Changing an antibody Fv against a Roseburia acylphosphatase

The target is an acylphosphatase from Roseburia, possibly one domain of it: MEIRQHLNVYGRVQGVGFRYRAKRMADALELTGTVRNMEDGSVELEVQGDDRLIEEYIDRLCHSSYIFVSRIERCDREPVSEQDFRILDYY

The starting Fv has heavy (HC) and light (LC) chains, each numbered sequentially: VH: QVQLVQSGAEVKKPGASVKVSCKASGYTFTFYFINWVRQAPGQGLEWMGWINPEDGDTNYAQKVQGRVTMTADTSTSTAYMDLRSLRSDDTAVYYCAREERDRSPTVIVLSWVWGQGTTVTVSS VL: DIVMTQTPLSLSVTPGQPASISCKSSQSLLYNKRNTFLYWYLQKPGQPPQLLIYEASYRLSGVPDRFSGSGSGTDFTLKISRVEAEDVGIYYCMQKLSRRYTFGQGTKVEIK

Modelled complex:
């Protein structure tokens, strides 16, 4: 079933290659959405696609020797028309 | 339903080796590290190391460095901990453990799922 | 390795009375001014350890509100406002600042 989720990711997640990993894994699972660093040191993700693949995506995001996810806050969003997964930068 | 099922109890003499297995099910084995933790009788928990089954990378506690080898067989979803040159103070229950997501709808937190433990007794 | 030091190592408590356990780390567990990688576990008799408190102060879902965690940096406290018979066991602090995890020595809590 196609769904969209908003994720706020906390832990050792900035400056450790997390956004690149998030994009690579979304592309491999054919998920769309966005990822960006937040000023509070967390990472904001929106991810859209098959609900089972989104659960696998979250499992994979937690796995790294150098990236440590301590918690994820998530909520549902309405799906949108979207073709890819993008890394967003502000300023 | 993540499960970690460990091999049975072992009795060993000083100087021998022991290899404890930990068979994983209910998840994609290569996505998570397997940690090994031991607990001597009447003592606290002692982290021994982890293995990353995806690439075989390991990290060992200083106290057991040089005596322990951790491996993983991705074809059988089984992790192994091999402890060599056993001493009487290696007598302990040995646990494998893996982080698991709490399935909360709004906040995901990682806690550990533990194997049932393997008693290793080292005596003359 | 980061050394975790718990005090006391044993605690005998009259039912219904409070208990307090201290944990000190050899270095700060605060990451990037935000996340504190300190966790509290309870190992009940005959059971594997179970998580109670994550990130120093947050209770895991299903953990009674008589448990509270506090502290930051290197000094942490677990409090039980009213100890009950089911709270018997060994309490551990654990750090996850790096993937070289370490536990405190444990605090055995008993009913007197």
């Amino acid at each position: 079933m196609e769904i969209r989720q908003h994720l706020n990711v906390y832990g050792r997640v900035q400056g450790v290659g997390f956004r690149y990993r998030a994009k690579r894994m979304a592309d491999a699972l054919e998920l769309t959405g966005t990822v960006r660093n937040m000023e509070d040191g967390s990472v904001e993700l929106e991810v859209q696609g098959d609900d089972r693949l989104i659960e696998e995506y979250i499992d994979r995001l937690c796995h790294s020797s150098y990236i440590f996810v301590s918690r994820i806050e998530r909520c549902d969003r309405e799906p949108v028309s979207e073709q890819d997964f993008r890394i967003l930068d502000y300023y | 339903q993540v499960q970690l099922v460990q091999s049975g109890a072992e009795v060993k003499k000083p100087g021998a080796s022991v290899k404890v297995s930990c068979k994983a099910s209910g998840y994609t084995f290569t996505f998570y590290f397997i940690n090994w933790v031991r607990q001597a009788p009447g003592q606290g928990l002692e982290w021994m190391g982890w293995i990353n089954p995806e690439d075989g990378d390991t990290n060992y506690a200083q106290k057991v460095q040089g005596r322990v080898t951790m491996t993983a067989d991705t074809s059988t979803s089984t992790a192994y901990m091999d402890l060599r040159s056993l001493r009487s103070d290696d007598t302990a229950v040995y646990y494998c453990a893996r982080e698991e997501r709490d399935r909360s709808p709004t906040v995901i937190v990682l806690s550990w799922v533990w194997g049932q433990g393997t008693t290793v007794t080292v005596s003359s | 390795d980061i050394v975790m030091t718990q005090t006391p190592l044993s605690l005998s408590v009259t039912p219904g009375q409070p208990a307090s356990i201290s944990c000190k780390s050899s270095q700060s567990l605060l990451y990037n001014k935000r996340n504190t990688f300190l966790y509290w576990y309870l190992q009940k008799p005959g059971q594997p350890p179970q998580l109670l408190i994550y990130e120093a102060s947050y209770r895991l879902s299903g953990v009674p509100d008589r448990f509270s965690g506090s502290g930051s940096g290197t000094d942490f406290t677990l409090k039980i406002s009213r100890v009950e018979a089911e709270d018997v066991g060994i309490y551990y602090c654990m750090q996850k600042l790096s993937r070289r995890y370490t536990f405190g020595q444990g605090t055995k809590v008993e009913i007197k």

None of these binders has been made or tested; all structures and binding effects are predictions.

In the first trial, HC R101M/I108Q is likely to be very detrimental to binding, relative to the starting design. In CDR-H3, HC R101 forms salt bridges with the target's helix residues E55 and D59, while HC I108 packs against target I58, I72 and R74. The variant cannot be placed reliably. Losing both a charge pairing and a hydrophobic contact may be responsible.

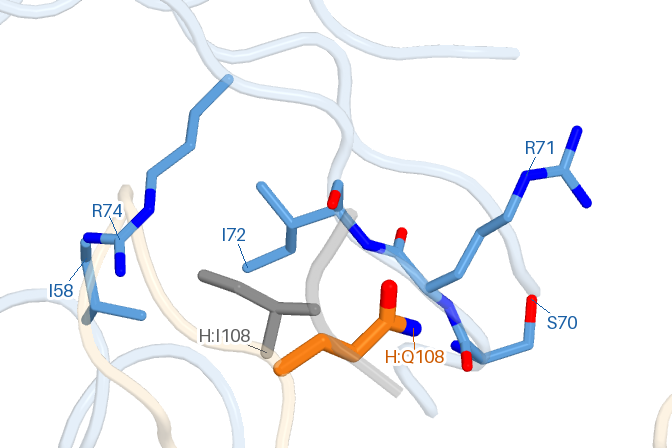
HC I108Q, laid onto the earlier pose, near target I58, I72 and R74, with the old side chain gray, the new one orange and target residues blue. Each close-up shows one of several predicted models, with close polar atoms joined by dashes; only those that persist from model to model count as bonds in the text.

Versus the starting design, HC F31N/LC E55S is predicted to bind worse. HC F31, in CDR-H1, rests on target E56, D59 and R60, and LC E55, in CDR-L2, bonds to target S70 and R71. The smaller replacements give up an aromatic surface and a charge, but the uncertain pose leaves their contacts unknown.

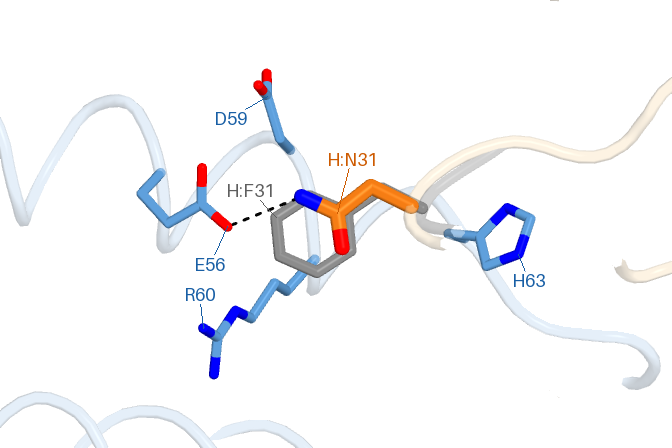
HC F31N with target E56, D59, R60 and H63.

For HC E100G/R101Y, the computed verdict is a large gain, and this becomes the best design so far. HC position 100 has no stable target contact before or after. The new tyrosine packs against target C62 and V69 and hydrogen bonds to the V69 backbone, while HC R103 takes over the salt bridge to target D59. HC L110 now lies on target F68 and pairs its backbone with S70. The loop appears to add contacts while keeping its charge pairing, though neither change can be credited alone.

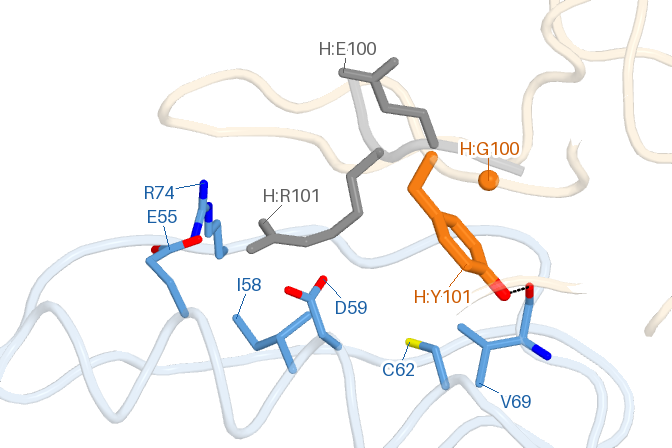
HC E100G/R101Y with target E55, D59, C62 and V69.

Relative to the best design so far, HC Y101I is likely detrimental to binding. Isoleucine lies against target D59, giving up the tyrosine's contacts with C62 and V69, which HC L110 now touches instead. Hydrophobicity alone seems insufficient without tyrosine's reach and hydroxyl.

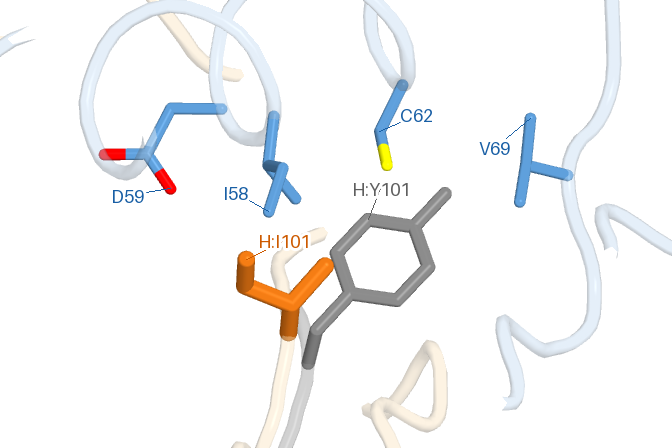
HC Y101I with target D59, C62 and V69.

Versus the best design so far, HC Y101V/R103V is expected to bind much worse. No dependable pose emerges. Valines can supply neither the tyrosine's hydrogen bond to target V69 nor the arginine's salt bridges to target E55 and D59, which plausibly leaves CDR-H3 poorly anchored.

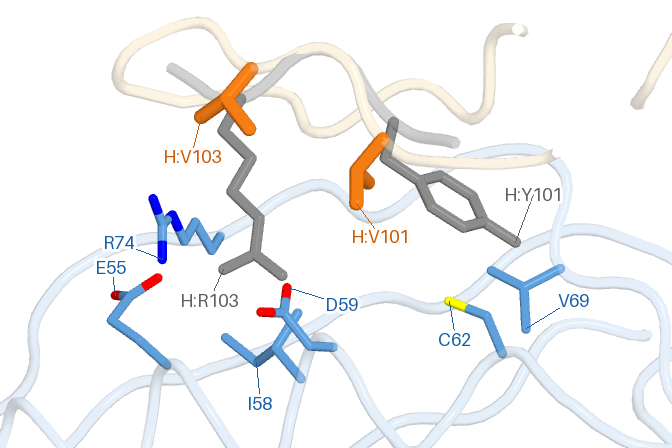
HC Y101V/R103V with target E55, D59, C62 and V69.

The prediction for HC S104W/LC R99F is a loss. HC S104 bonds through its backbone to target R74, which the tryptophan only grazes. In CDR-L3, LC R99 donates hydrogen bonds to the backbone of target S64 and I67; phenylalanine cannot, and packs on target R12 and Y66 instead. Aromatic bulk seems a poor substitute for these polar contacts.

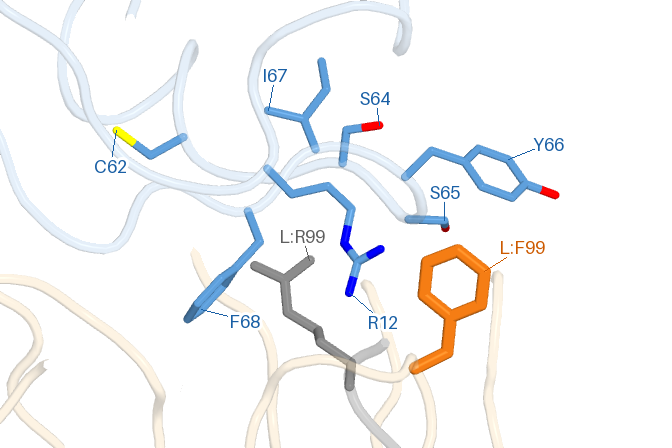
LC R99F with target R12, S64, Y66 and I67.

LC N35Y is also likely to weaken binding relative to the best design so far. This CDR-L1 asparagine only brushes target Y10 and G11, whereas tyrosine packs against Y10 and G41 and bonds to the D40 and S42 backbone. These added contacts do not explain the result, although HC Y101 loses its packing on target V69.

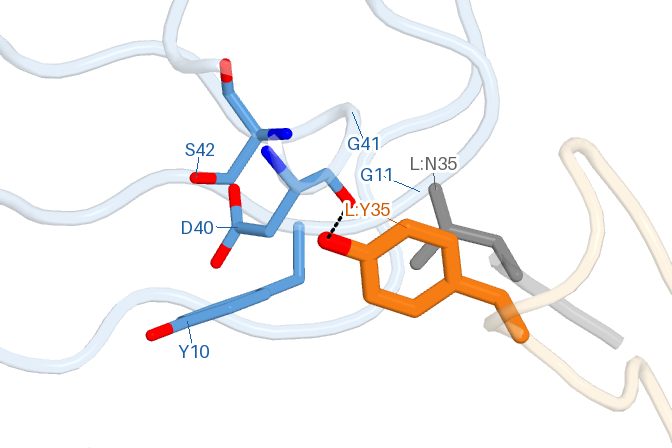
LC N35Y with target Y10, G11, D40, G41 and S42.

Against the best design so far, HC V107G/LC K96A is modelled as binding worse. HC position 107 skims the target strand around I72 and R74 either way, and LC position 96, in CDR-L3, stays against target F68. The contacts reveal little, but glycine might loosen CDR-H3.

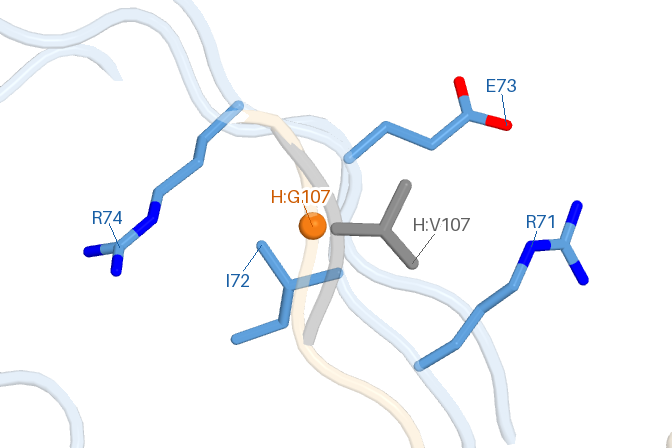
HC V107G with target R71, I72, E73 and R74.

For HC P105S/LC K96A, the computed verdict is a gain, and both changes are carried forward. Serine loses the proline's backbone hydrogen bond to target R74, and alanine keeps the contact with target F68, so the contacts offer no explanation. LC K96A appears in both this pair and the previous one, which suggests that the accompanying HC change matters.

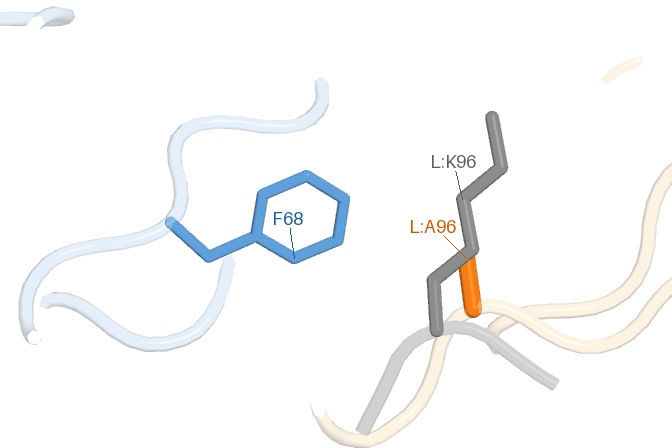
LC K96A with target F68.

HC F33E/T106Y is likely to be highly detrimental to binding, relative to the best design so far. In CDR-H1, HC F33 covers the target's H63–S65 loop, which glutamate hardly reaches, and HC T30 and E54 also lose their bonds to target H63. Tyrosine at HC 106 keeps the backbone pairing with target R74 and adds packing on R74 and C75. The weakened hold on the loop is the likelier cause, though it is not isolated.

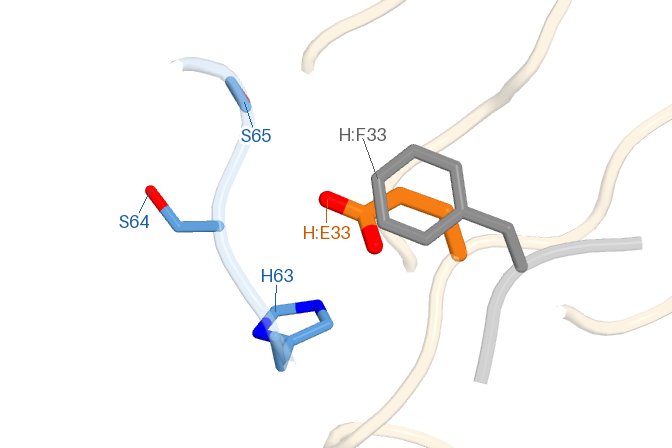
HC F33E with target H63, S64 and S65.

Versus the best design so far, LC R99I is predicted to bind much worse. The arginine's hydrogen bond to the target's S64 backbone disappears, and isoleucine makes only glancing contact with target R12 and S65. Together with the earlier phenylalanine variant, this suggests that the position needs a long hydrogen-bond donor.

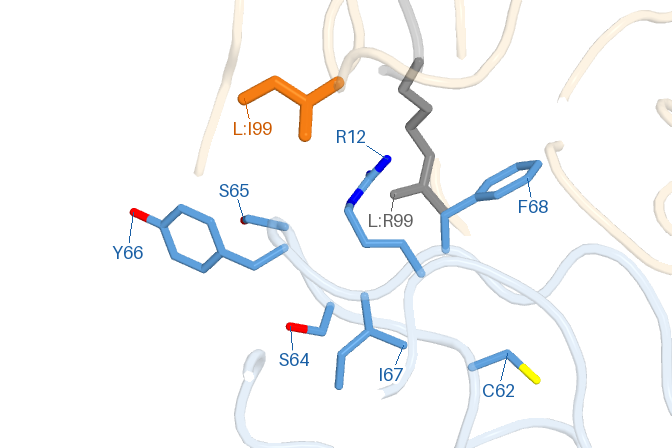
LC R99I with target R12, S64 and S65.

The computed verdict on LC Y54L is a gain, making it the best design so far. Tyrosine and leucine at this framework position both pack against target R71. With leucine, LC Y58 also meets R71, LC Y39 bonds to target S70, and LC R34 bonds to the target's E39 backbone, although HC V107 and L110 lose some packing. The smaller side chain may let the light chain settle more favorably.

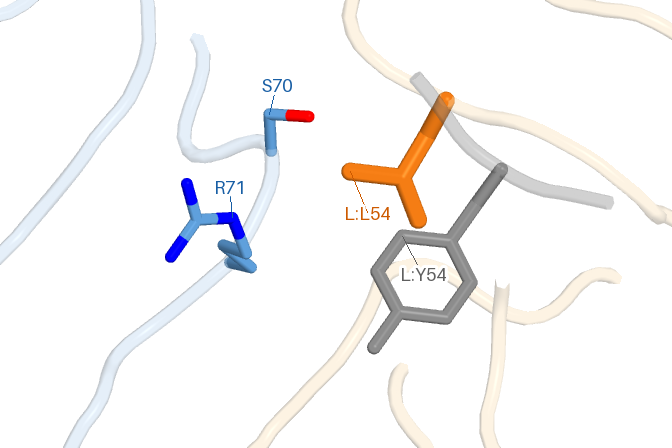
LC Y54L with target S70 and R71.

Relative to the best design so far, LC E55L/A96R is likely very harmful to binding. Leucine still touches target S70 but cannot replace the glutamate's hydrogen bond to it or its salt bridge with target R71. Arginine at LC 96 remains on target F68. Removing an acid and adding a base near the positive R71 probably both disfavor the fit, but their effects are not separated.

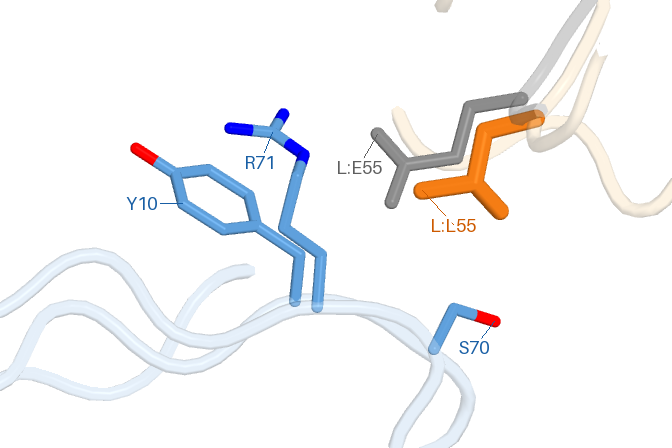
LC E55L with target Y10, S70 and R71.

Compared with the best design so far, HC T106L/LC L54Y is expected to bind much worse. HC T106 pairs its backbone with target R74; in the variant that pairing is lost, as is the bond from HC S104 to R74. The restored tyrosine scarcely contacts target R71. Undoing a favorable change probably contributes, and CDR-H3 may also be slipping off the strand.

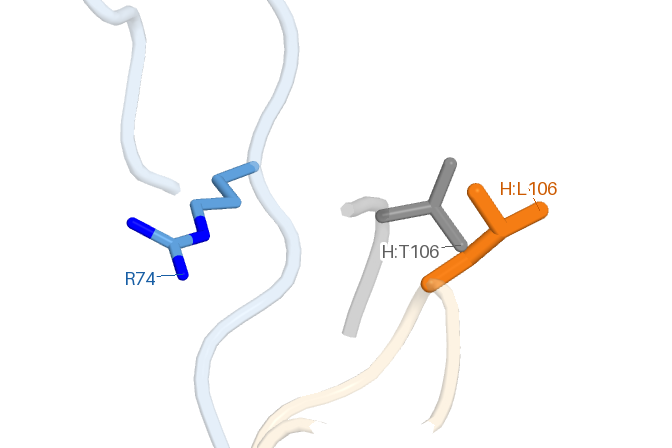
HC T106L with target R74.

For HC R103K/LC Y31H, the predicted verdict is neutral, and neither change is kept. Lysine preserves the salt bridges to target E55 and D59, suggesting that either positive side chain can serve. In CDR-L1, histidine packs on target R12 as tyrosine does, but lacks its hydrogen bond to the target's Q14 backbone.

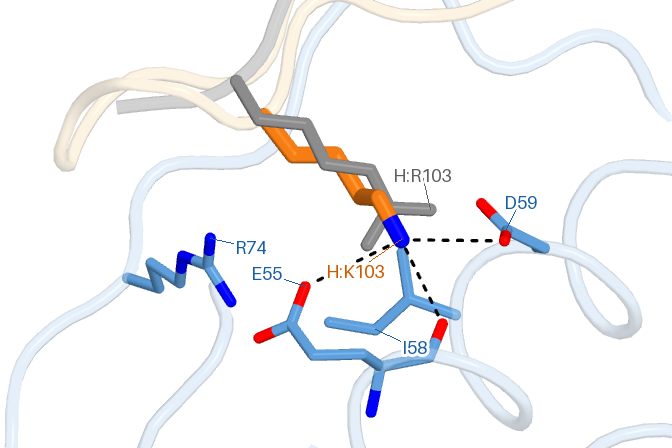
HC R103K with target E55, D59 and R74.

The best design overall carries HC E100G/R101Y/P105S and LC Y54L/K96A, and is predicted to bind far better than the start, with a confidently modelled interface: VH: QVQLVQSGAEVKKPGASVKVSCKASGYTFTFYFINWVRQAPGQGLEWMGWINPEDGDTNYAQKVQGRVTMTADTSTSTAYMDLRSLRSDDTAVYYCAREGYDRSSTVIVLSWVWGQGTTVTVSS VL: DIVMTQTPLSLSVTPGQPASISCKSSQSLLYNKRNTFLYWYLQKPGQPPQLLILEASYRLSGVPDRFSGSGSGTDFTLKISRVEAEDVGIYYCMQALSRRYTFGQGTKVEIK

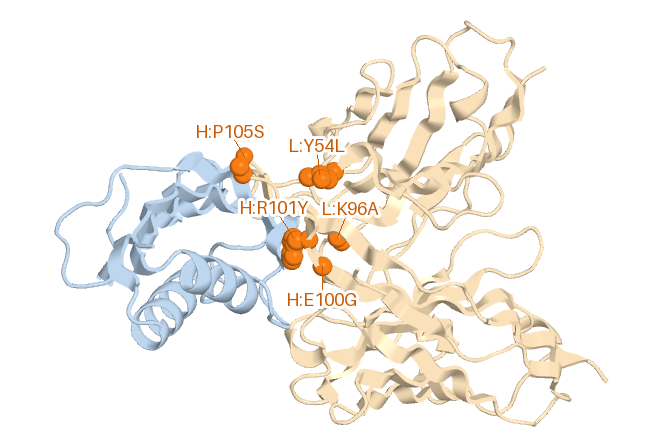
The final complex, with the target pale blue, the binder pale orange and the changed side chains as orange spheres.

The predictions favor a CDR-H3 that spans the target's helix and neighboring strand. It has tyrosine at HC 101 against target C62 and V69, a positive side chain at HC 103 facing target E55 and D59, and hydrophobic HC I108 and L110 on target I58, I72 and F68. Backbone hydrogen bonds from HC 106, 108 and 110 hold target R74, I72 and S70.

Around this, they favor aromatic HC F33 on the target's H63–S65 loop, arginine at LC 99 bonding to backbone around that loop, and acidic LC E55 with leucine at LC 54 beside target R71. Several of these preferences rest on paired changes and are tentative. The predictions discourage short aliphatic residues at HC 101, nonpolar replacements for charged anchors, and added bulk at the edge, as at LC 35, even when it makes new contacts.